Engineer: What surface does this nanobody cover on the periplasmic divalent cation tolerance protein of Myceligenerans xiligouense?

The target sequence is MEGRADPGLVQVTSMFDDEAAALELAEGAVQARLAASAQVEGPITSVYRLEGEIHREREWRLVLKTRPALVDHLVLHVRALHTCDVPEIIVTPIVGAGIEYAAWATGGHDEPTRRTARSPGALS

The starting binder is QVQLQESGGGLVQPGGSLRLSCAASGDIFDFLFQGWYRQSPGKQRELVATIDQSGNSQHVYSVKGRFTISRENAKNAWYLQMNSLKPEDTGVYYCHAPSPQDEESWGQGTQVTVSS

Computed backbone of the complex, before any changes:
């Protein structure tokens, strides 16, 4: 229960037709402190209707974790790398997370003098 | 508590320029980002420009090439230079900064009116 209280995090997802573009944004968002972490997953198959036709396309999904106060800034950065007029960018609430992970994700990774046990990226 | 105060709004003709300023009561290193929002009549408030700690900026497409966000660390201030103003740029402009403690600060807003 304690680790499931509001973690102060949201998830932002976006779809790219190019893995390199998704990776560039993932790395840039973490470097700029717009997101605590980013994942690029794919290729996946997207199926949608456009102008009366069913389309099937290979895409890559970018998944970002960030704080609510940063969401608008993060979304603006994500849009800047998209070349289409109406990119898919979705913000999803995170209803729970482990206490240590949530503490790291909401600020622990940015404390210059604090000793953190580890970051998720350092595990590999 | 960090307080933000906007200035520089006003009435201007289409094609004109304005420079908005946001003064912060504290060290801007207490903020992760600095931004400018606007609220047009009948619409929701939207972020139009942001600048990070390294000075990298992003602008929404509708103002790209016309508006420029900038920051002056020594004065604890950031700015929005608005050129080639259009009637659709009319609205209340707010400065905004998310704090490291998962809080955010907003100014009171400054009116920009672009009209013949």
């Amino acid at each position: 229960m304690e680790g499931r209280a509001d973690p102060g995090l949201v998830q932002v997802t976006s779809m790219f037709d190019d893995e390199a573009a998704a990776l560039e944004l993932a790395e840039g968002a973490v470097q700029a402190r717009l997101a605590a972490s980013a994942q690029v997953e794919g290729p996946i198959t997207s199926v949608y209707r456009l102008e009366g036709e069913i389309h099937r396309e290979r895409e890559w999904r970018l998944v970002l974790k960030t704080r609510p106060a940063l969401v608008d800034h993060l979304v603006l950065h994500v849009r800047a790398l998209h070349t289409c007029d109406v990119p898919e960018i979705i913000v999803t609430p995170i209803v729970g997370a482990g206490i240590e992970y949530a503490a790291w994700a909401t600020g622990g990774h940015d404390e210059p003098t604090r000793r953190t046990a580890r970051s998720p990226g350092a595990l590999s | 508590q960090v307080q933000l105060q906007e200035s520089g709004g006003g009435l201007v003709q289409p094609g004109g320029s304005l420079r908005l300023s946001c003064a912060a009561s504290g060290d801007i290193f207490d903020f992760l980002f600095q931004g400018w929002y606007r609220q047009s009549p009948g619409k929701q408030r939207e972020l139009v420009a942001t600048i990070d700690q390294s000075g990298n900026s992003q602008h929404v497409y509708s103002v790209k090439g016309r508006f420029t966000i900038s920051r002056e660390n020594a004065k604890n201030a950031w700015y929005l230079q608005m050129n080639s103003l259009k009637p659709e740029d009319t609205g209340v402009y707010y400065c905004h900064a998310p704090s490291p403690q998962d809080e955010e600060s907003w100014g009171q807003g400054t009116q920009v009116t672009v009209s013949s």

Analyst: It covers a mostly helical patch, from target Arg67 to His77, plus nearby Arg33 and Leu34. Every structure and outcome here is a computed prediction, with no laboratory measurement behind it. Numbering runs sequentially along each chain, without an antibody scheme.

The binder's CDR1 loop lays Phe33 against target Arg33, Leu34, Leu70 and His73. Its framework Tyr37 hydrogen-bonds to target Asp72, its CDR2 reaches target Leu76 and His77, and its CDR3 Asp102 forms a salt bridge with target Arg67.

Engineer: Take that design as the baseline, to be replaced whenever a trial beats it. Would P100A+Q101S make a stronger or weaker binder?

Analyst: Neither; predicted binding is comparable. In CDR3, Ala100 only brushes the target, as the proline does. Ser101 gains a backbone hydrogen bond to target Arg67, but with no evident benefit, so the baseline stays.

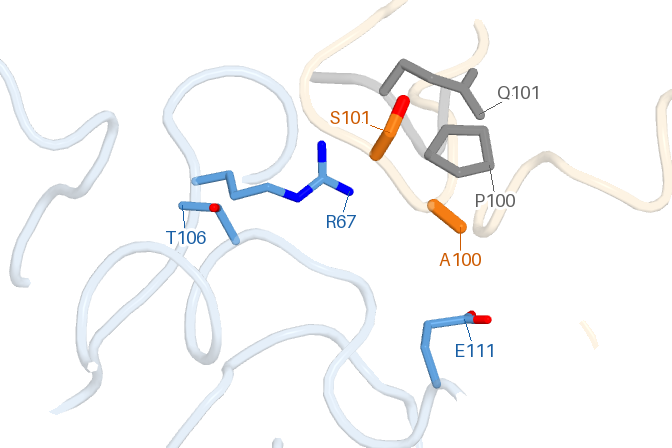
P100A+Q101S near target Arg67, Thr106 and Glu111, with old side chains gray, new ones orange and target residues blue. The close-ups each come from a single predicted structure, whose polar contacts are dashed; only those that persist from model to model count as bonds in the text.

Engineer: True or false: with Q34T+H96S+S99Y, the binder no longer binds as well as the baseline.

Analyst: True, it is predicted to bind far less well. In the baseline, CDR1 Gln34 grazes target His73, while CDR3 His96 hydrogen-bonds to it and Ser99 makes a backbone hydrogen bond to target Arg67. The variant cannot be placed reliably. Shortening residue 96 or crowding position 99 might be responsible, but neither is isolated.

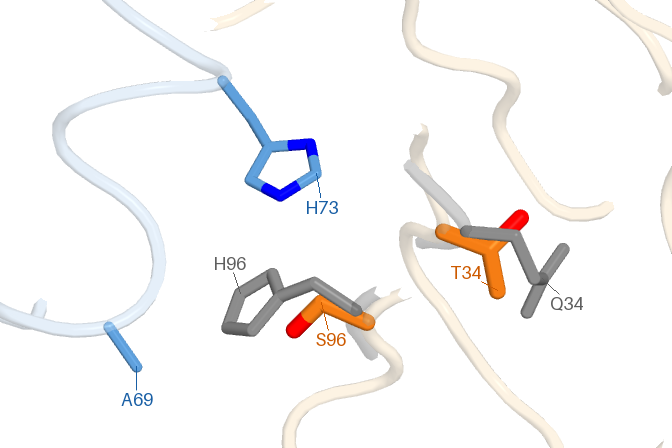
H96S and Q34T near target Ala69 and His73, with the variant laid onto the earlier pose.

Engineer: How does L32E+F33Y fare against the target?

Analyst: It fares worse in the prediction. In CDR1, Leu32 rests against target Leu70, whereas Glu32 only skims target Arg67. Tyr33 keeps the phenylalanine's contacts with target Leu34 and His73 and adds Ala32, but loses Arg33 and Leu70. More polar side chains may suit this leucine patch poorly.

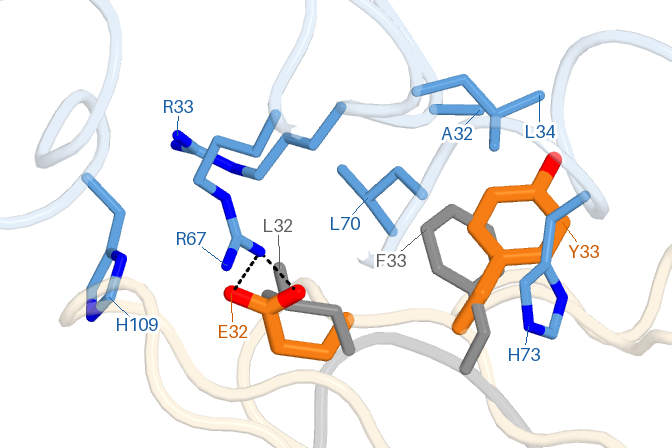
L32E+F33Y among target Ala32, Arg33, Leu34, Arg67, Leu70 and His73.

Engineer: Is the P100H+D102Y+E104V version a better binder than the baseline?

Analyst: No, it is predicted to be far poorer, with no dependable binding pose. These CDR3 mutations replace the lightly engaged Pro100, the Asp102 paired with target Arg67, and the Glu104 lying against target Ala69. Tyrosine cannot supply that salt bridge, which plausibly contributes.

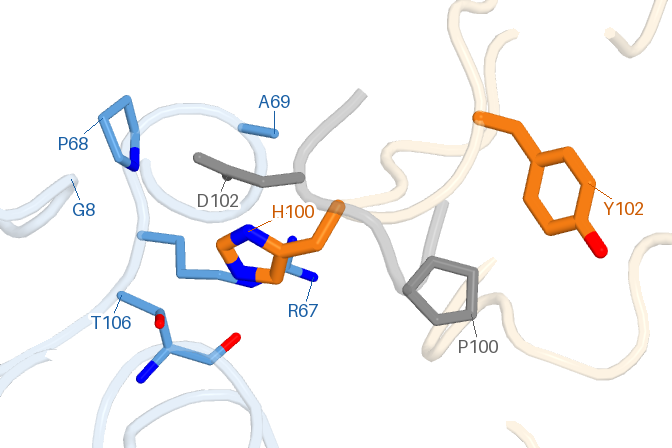
P100H and D102Y near target Arg67, Pro68 and Ala69, with the variant laid onto the earlier pose.

Engineer: Would D30R+P100A give stronger or weaker binding?

Analyst: Stronger, as modelled, and this becomes the baseline. CDR1 position 30 makes no consistent contact as either residue. Ala100 retains the proline's faint contacts and also brushes target Arg33, Gly107 and Asp110. That hardly explains the gain, and since P100A is neutral alongside Q101S, neither mutation can take sole credit.

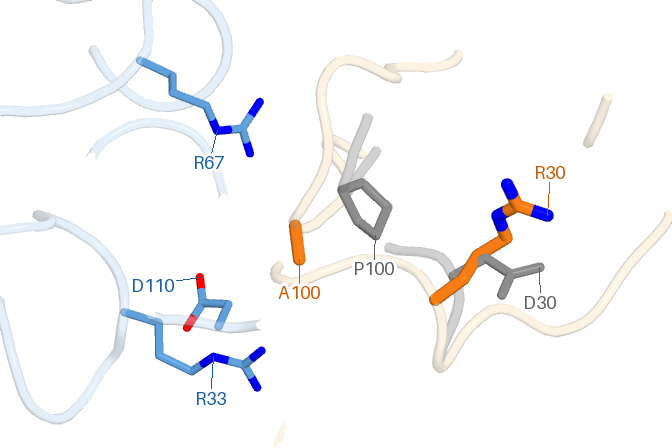
D30R+P100A with target Arg33, Arg67 and Asp110.

Engineer: True or false: F33H weakens binding relative to this baseline.

Analyst: False; it is expected to bind just as well. Binder His33 keeps target Leu34, gives up Arg33, Leu70 and His73, and settles against target Ala32, hydrogen-bonding to its backbone. Binder Leu32 also leaves Leu70. The new bond may offset the lost packing, and the baseline keeps Phe33.

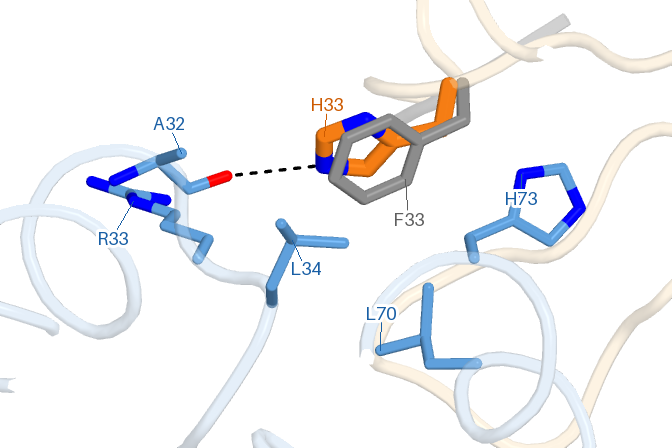
F33H among target Ala32, Arg33, Leu34, Leu70 and His73.

Engineer: How does L32R+F33V+E104I compare?

Analyst: It fares far worse in the prediction, and the binder sits differently. Its Leu32 and Phe33 cover target Arg33 and Leu70 in the baseline; now Arg32 grazes target Asp72, and Val33 meets Asp72, His73 and Leu76. Binder Ile104 loses the glutamate's contact with target Ala69. A positive charge near target Arg33 and a missing aromatic ring could both unseat CDR1.

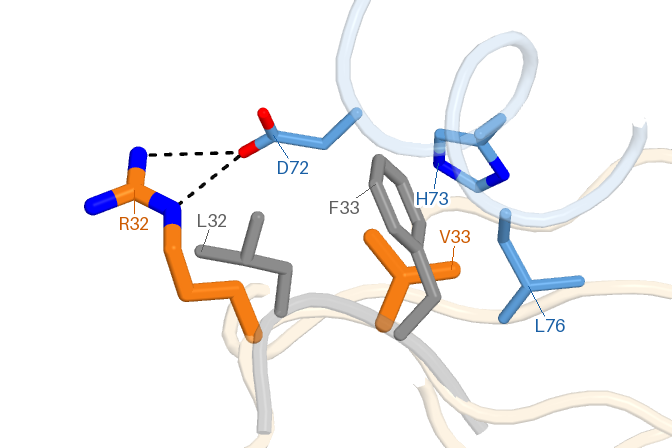
L32R and F33V near target Asp72, His73 and Leu76, with the old binder laid onto the new pose.

Engineer: Is G35A+D52E a better binder?

Analyst: No, it is modelled as a poorer one. In CDR2, the longer Glu52 hydrogen-bonds to target His73 and His77, where Asp52 has no lasting contact. However, binder position 35 loses its light touch on His73, Leu47 its packing there and His96 its hydrogen bond, while Pro98 leaves target Ala69. The new bonds seem to come at the expense of the existing fit.

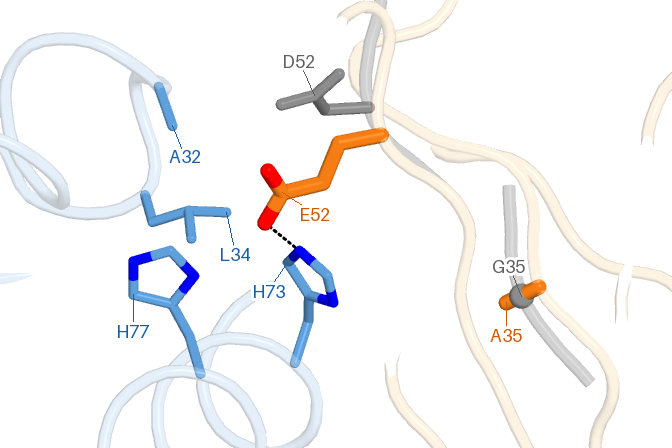
G35A+D52E near target Ala32, Leu34, His73 and His77.

Engineer: With Q34G+E104H, would you call the binder stronger or weaker?

Analyst: Weaker, by prediction. Binder Gly34 still skims target His73, and His104 still meets target Ala69. The losses are nearby in CDR1: Leu32 leaves target Leu70, and Phe33 leaves target His73. Glycine's flexibility may loosen the loop, though the pair leaves the cause open.

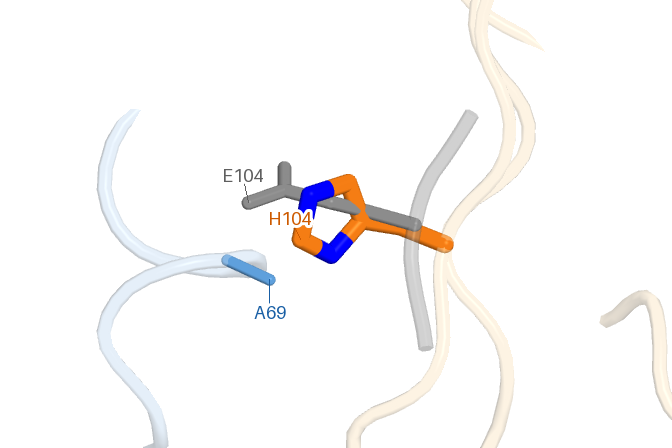
E104H beside target Ala69.

Engineer: True or false: with P98I, binding falls below the baseline.

Analyst: False; predicted binding is better, and P98I is carried forward. This CDR3 residue keeps target Ala69 and Leu70 but releases His73. Binder His96 now nestles against that histidine, and Asp102 against target Arg67 and Ala69, although binder Leu32, Thr50 and Gln58 each lose some packing. The gain belongs to this mutation alone. Isoleucine may free the backbone from proline's constraint while staying nonpolar.

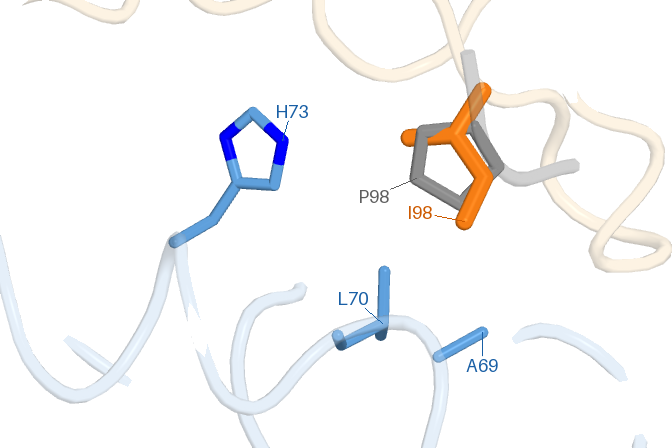
P98I beside target Ala69, Leu70 and His73.

Engineer: How does D52N+S54A+Q58D fare?

Analyst: About equally in the prediction, so it is not kept. In CDR2, position 52 still grazes target Ala32, and 54 stays unengaged. Gln58 lies against target Ala80 and Leu81, whereas Asp58 meets Leu76 and His77, hydrogen-bonding to the latter. Binder Thr50 moves from target Leu76 to His73, where His96 loses its packing. These exchanges may cancel out.

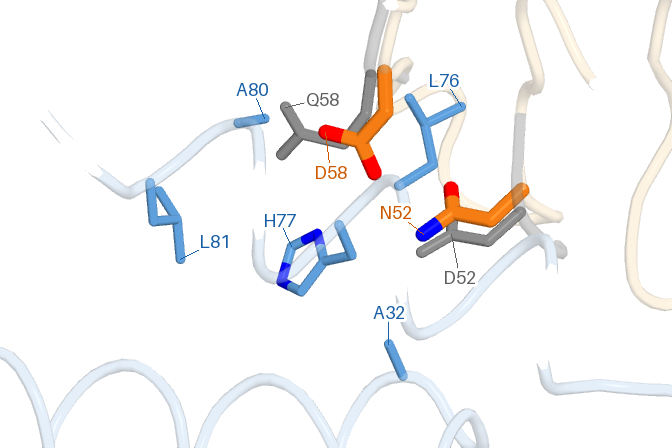
Q58D and D52N with target Ala32, Leu76, His77, Ala80 and Leu81.

Engineer: Is the Q101R version better than the baseline?

Analyst: No, they are predicted to be on par, and Gln101 stays. Neither side chain at this CDR3 position holds on to the target, so the added charge apparently finds no partner. Elsewhere, binder Gln58 gains contact with target Leu76, while His96 loses packing against target His73.

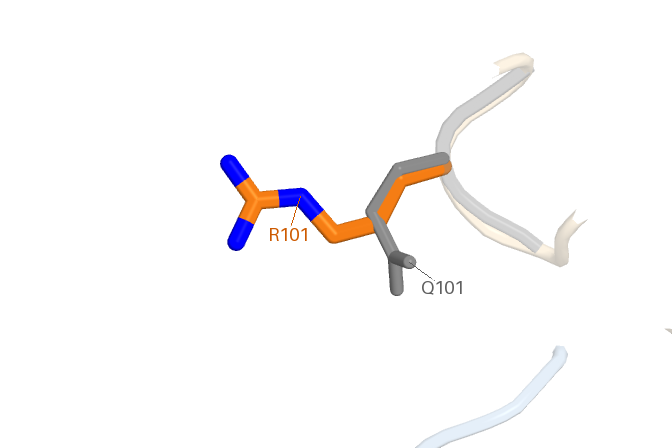
Q101R, with no target residue close enough to be drawn.

Engineer: Would Q34T+S57A+Q58D make it stronger or weaker?

Analyst: Stronger, as computed, and all three join the baseline. Binder Thr34 loses the glutamine's faint contact with target His73, and CDR2 position 57 is unengaged either way. Asp58 again trades target Ala80 and Leu81 for Leu76 and a hydrogen-bonded His77. Framework Val60 now reaches Leu76, and binder Thr50 shifts to His73, while His96 and Ile98 lose packing against target His73 and Leu70 respectively. Q58D also appears in a neutral trial, so its bond alone does not explain the gain.

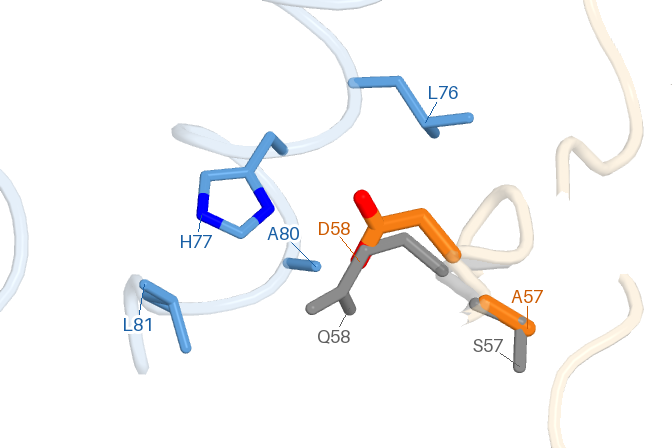
Q58D and S57A near target Leu76, His77, Ala80 and Leu81.

Engineer: True or false: D102E makes it bind less well.

Analyst: True, predicted binding is weaker. Binder Glu102 keeps the aspartate's salt bridge to target Arg67 and its packing against Arg67 and Ala69. But binder Ala100 loses its backbone hydrogen bond to that arginine. The extra methylene probably alters the loop's spacing, so length seems to matter even when charge is preserved.

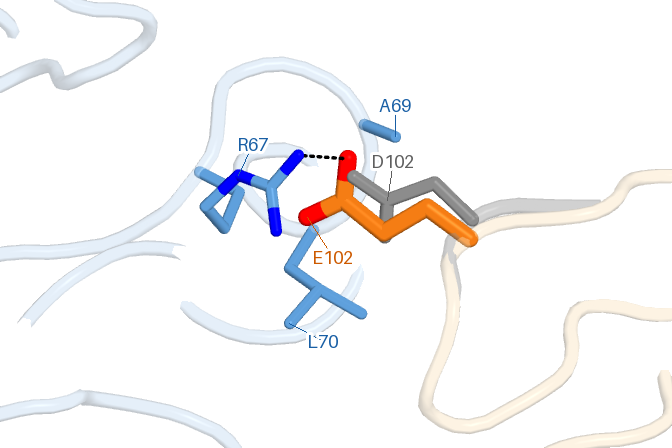
D102E beside target Arg67, Ala69 and Leu70.

Engineer: How does T50I+S99V do against the baseline?

Analyst: It is predicted to fare far worse. CDR2 Ile50 meets target His73 as threonine does, and CDR3 Val99 loses the serine's slight contact with target Arg67. Binder Leu32 and Asp58 lose packing against target Arg33 and His77 respectively, although Glu104 regains target Ala69. Both mutations replace a hydroxyl with nonpolar bulk, which may disturb the fit, but the contacts explain so large a drop only partly.

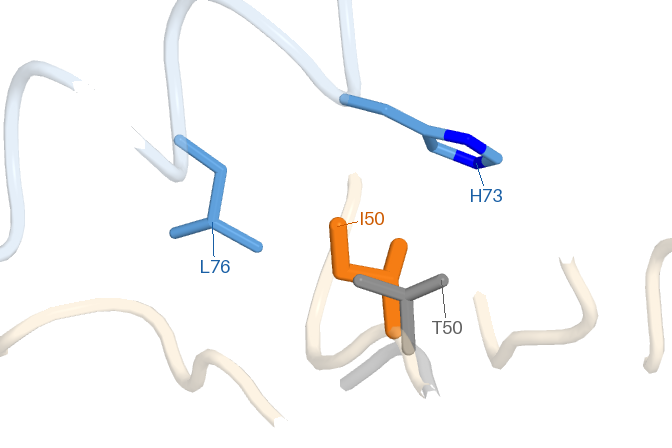
T50I beside target His73 and Leu76.

Engineer: Is I98R+D102E+E104Y a better binder?

Analyst: No, it is expected to be far poorer, and its placement is uncertain. In the baseline's CDR3, Ile98 and Asp102 sit against target Ala69, with Glu104 brushing it. Arginine and tyrosine may overcrowd that spot, and Arg98 could repel target Arg67. D102E is also unfavorable by itself.

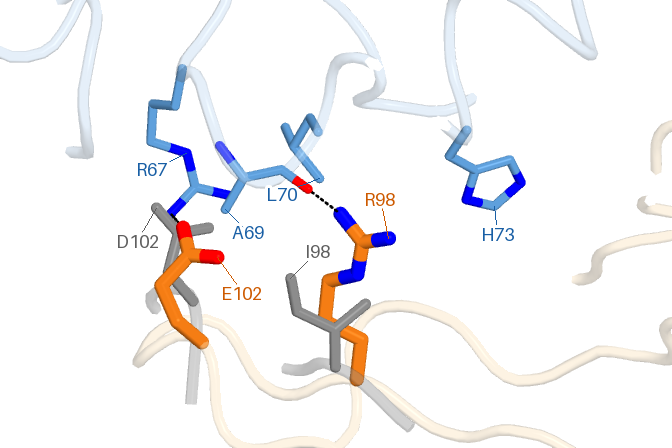
I98R and D102E near target Arg67, Ala69, Leu70 and His73, with the variant laid onto the earlier pose.

Engineer: Would N56K+D58Y+S99T be stronger or weaker?

Analyst: Weaker, as modelled. CDR2 position 56 remains unengaged, Tyr58 reproduces the aspartate's contacts with target Leu76 and His77, and Thr99 still skims target Arg67. Yet the binder shifts, and framework Tyr37 and Val60 lose packing against target Asp72 and Leu76 respectively. Accommodating the larger ring might cause that shift, though it is not tested alone.

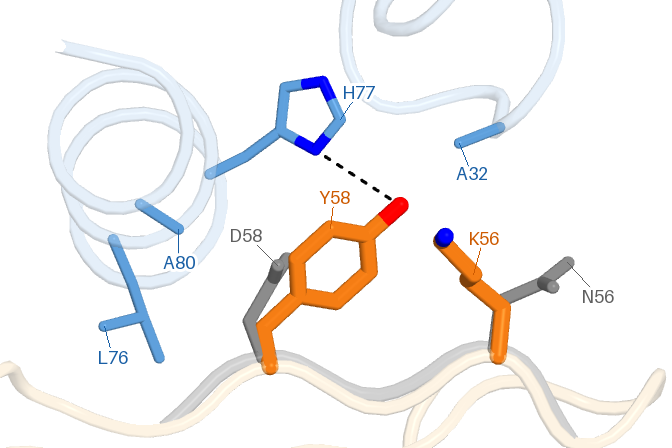
D58Y and N56K near target Ala32, Leu76, His77 and Ala80, with the old binder laid onto the new pose.

Engineer: Which design is best overall?

Analyst: The one carrying D30R+Q34T+S57A+Q58D+P98I+P100A. It is predicted to bind far better than the start, with a confidently modelled interface.

Its sequence is QVQLQESGGGLVQPGGSLRLSCAASGDIFRFLFTGWYRQSPGKQRELVATIDQSGNADHVYSVKGRFTISRENAKNAWYLQMNSLKPEDTGVYYCHAISAQDEESWGQGTQVTVSS

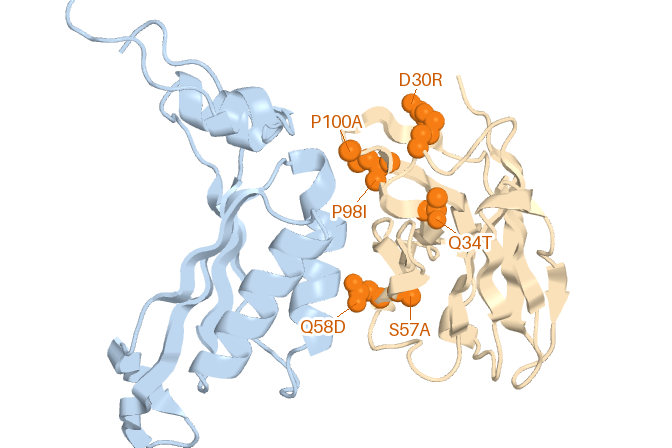
The final complex, with the target pale blue, the binder pale orange and side chains that differ from the start as orange spheres.

Engineer: What does this target want from a binder?

Analyst: The predictions favor nonpolar packing bordered by well-spaced polar contacts. In CDR1, that means Leu32 against target Arg33 and a ring at 33, with phenylalanine covering target Leu34, Leu70 and His73, although histidine does comparably. The framework contributes Tyr37, bonded to target Asp72, and Leu47 and Val60 against target Leu76; no trial varies these.

In CDR2, they favor small, polar Thr50 against target His73 and, with its accompanying mutations, Asp58 bonded to target His77. In CDR3, they favor nonpolar Ile98 against target Ala69, with target Arg67 held by short, acidic Asp102 and a backbone hydrogen bond from Ala100.

They disfavor lengthening binder Asp102. Less certainly, because the mutations come in groups, they disfavor charge at binder positions 32 or 98, extra bulk at 50, 52 or 99, and replacing His96 or Glu104. A new hydrogen bond does not reliably improve predicted binding, so judge each mutation by what its neighbors keep as well.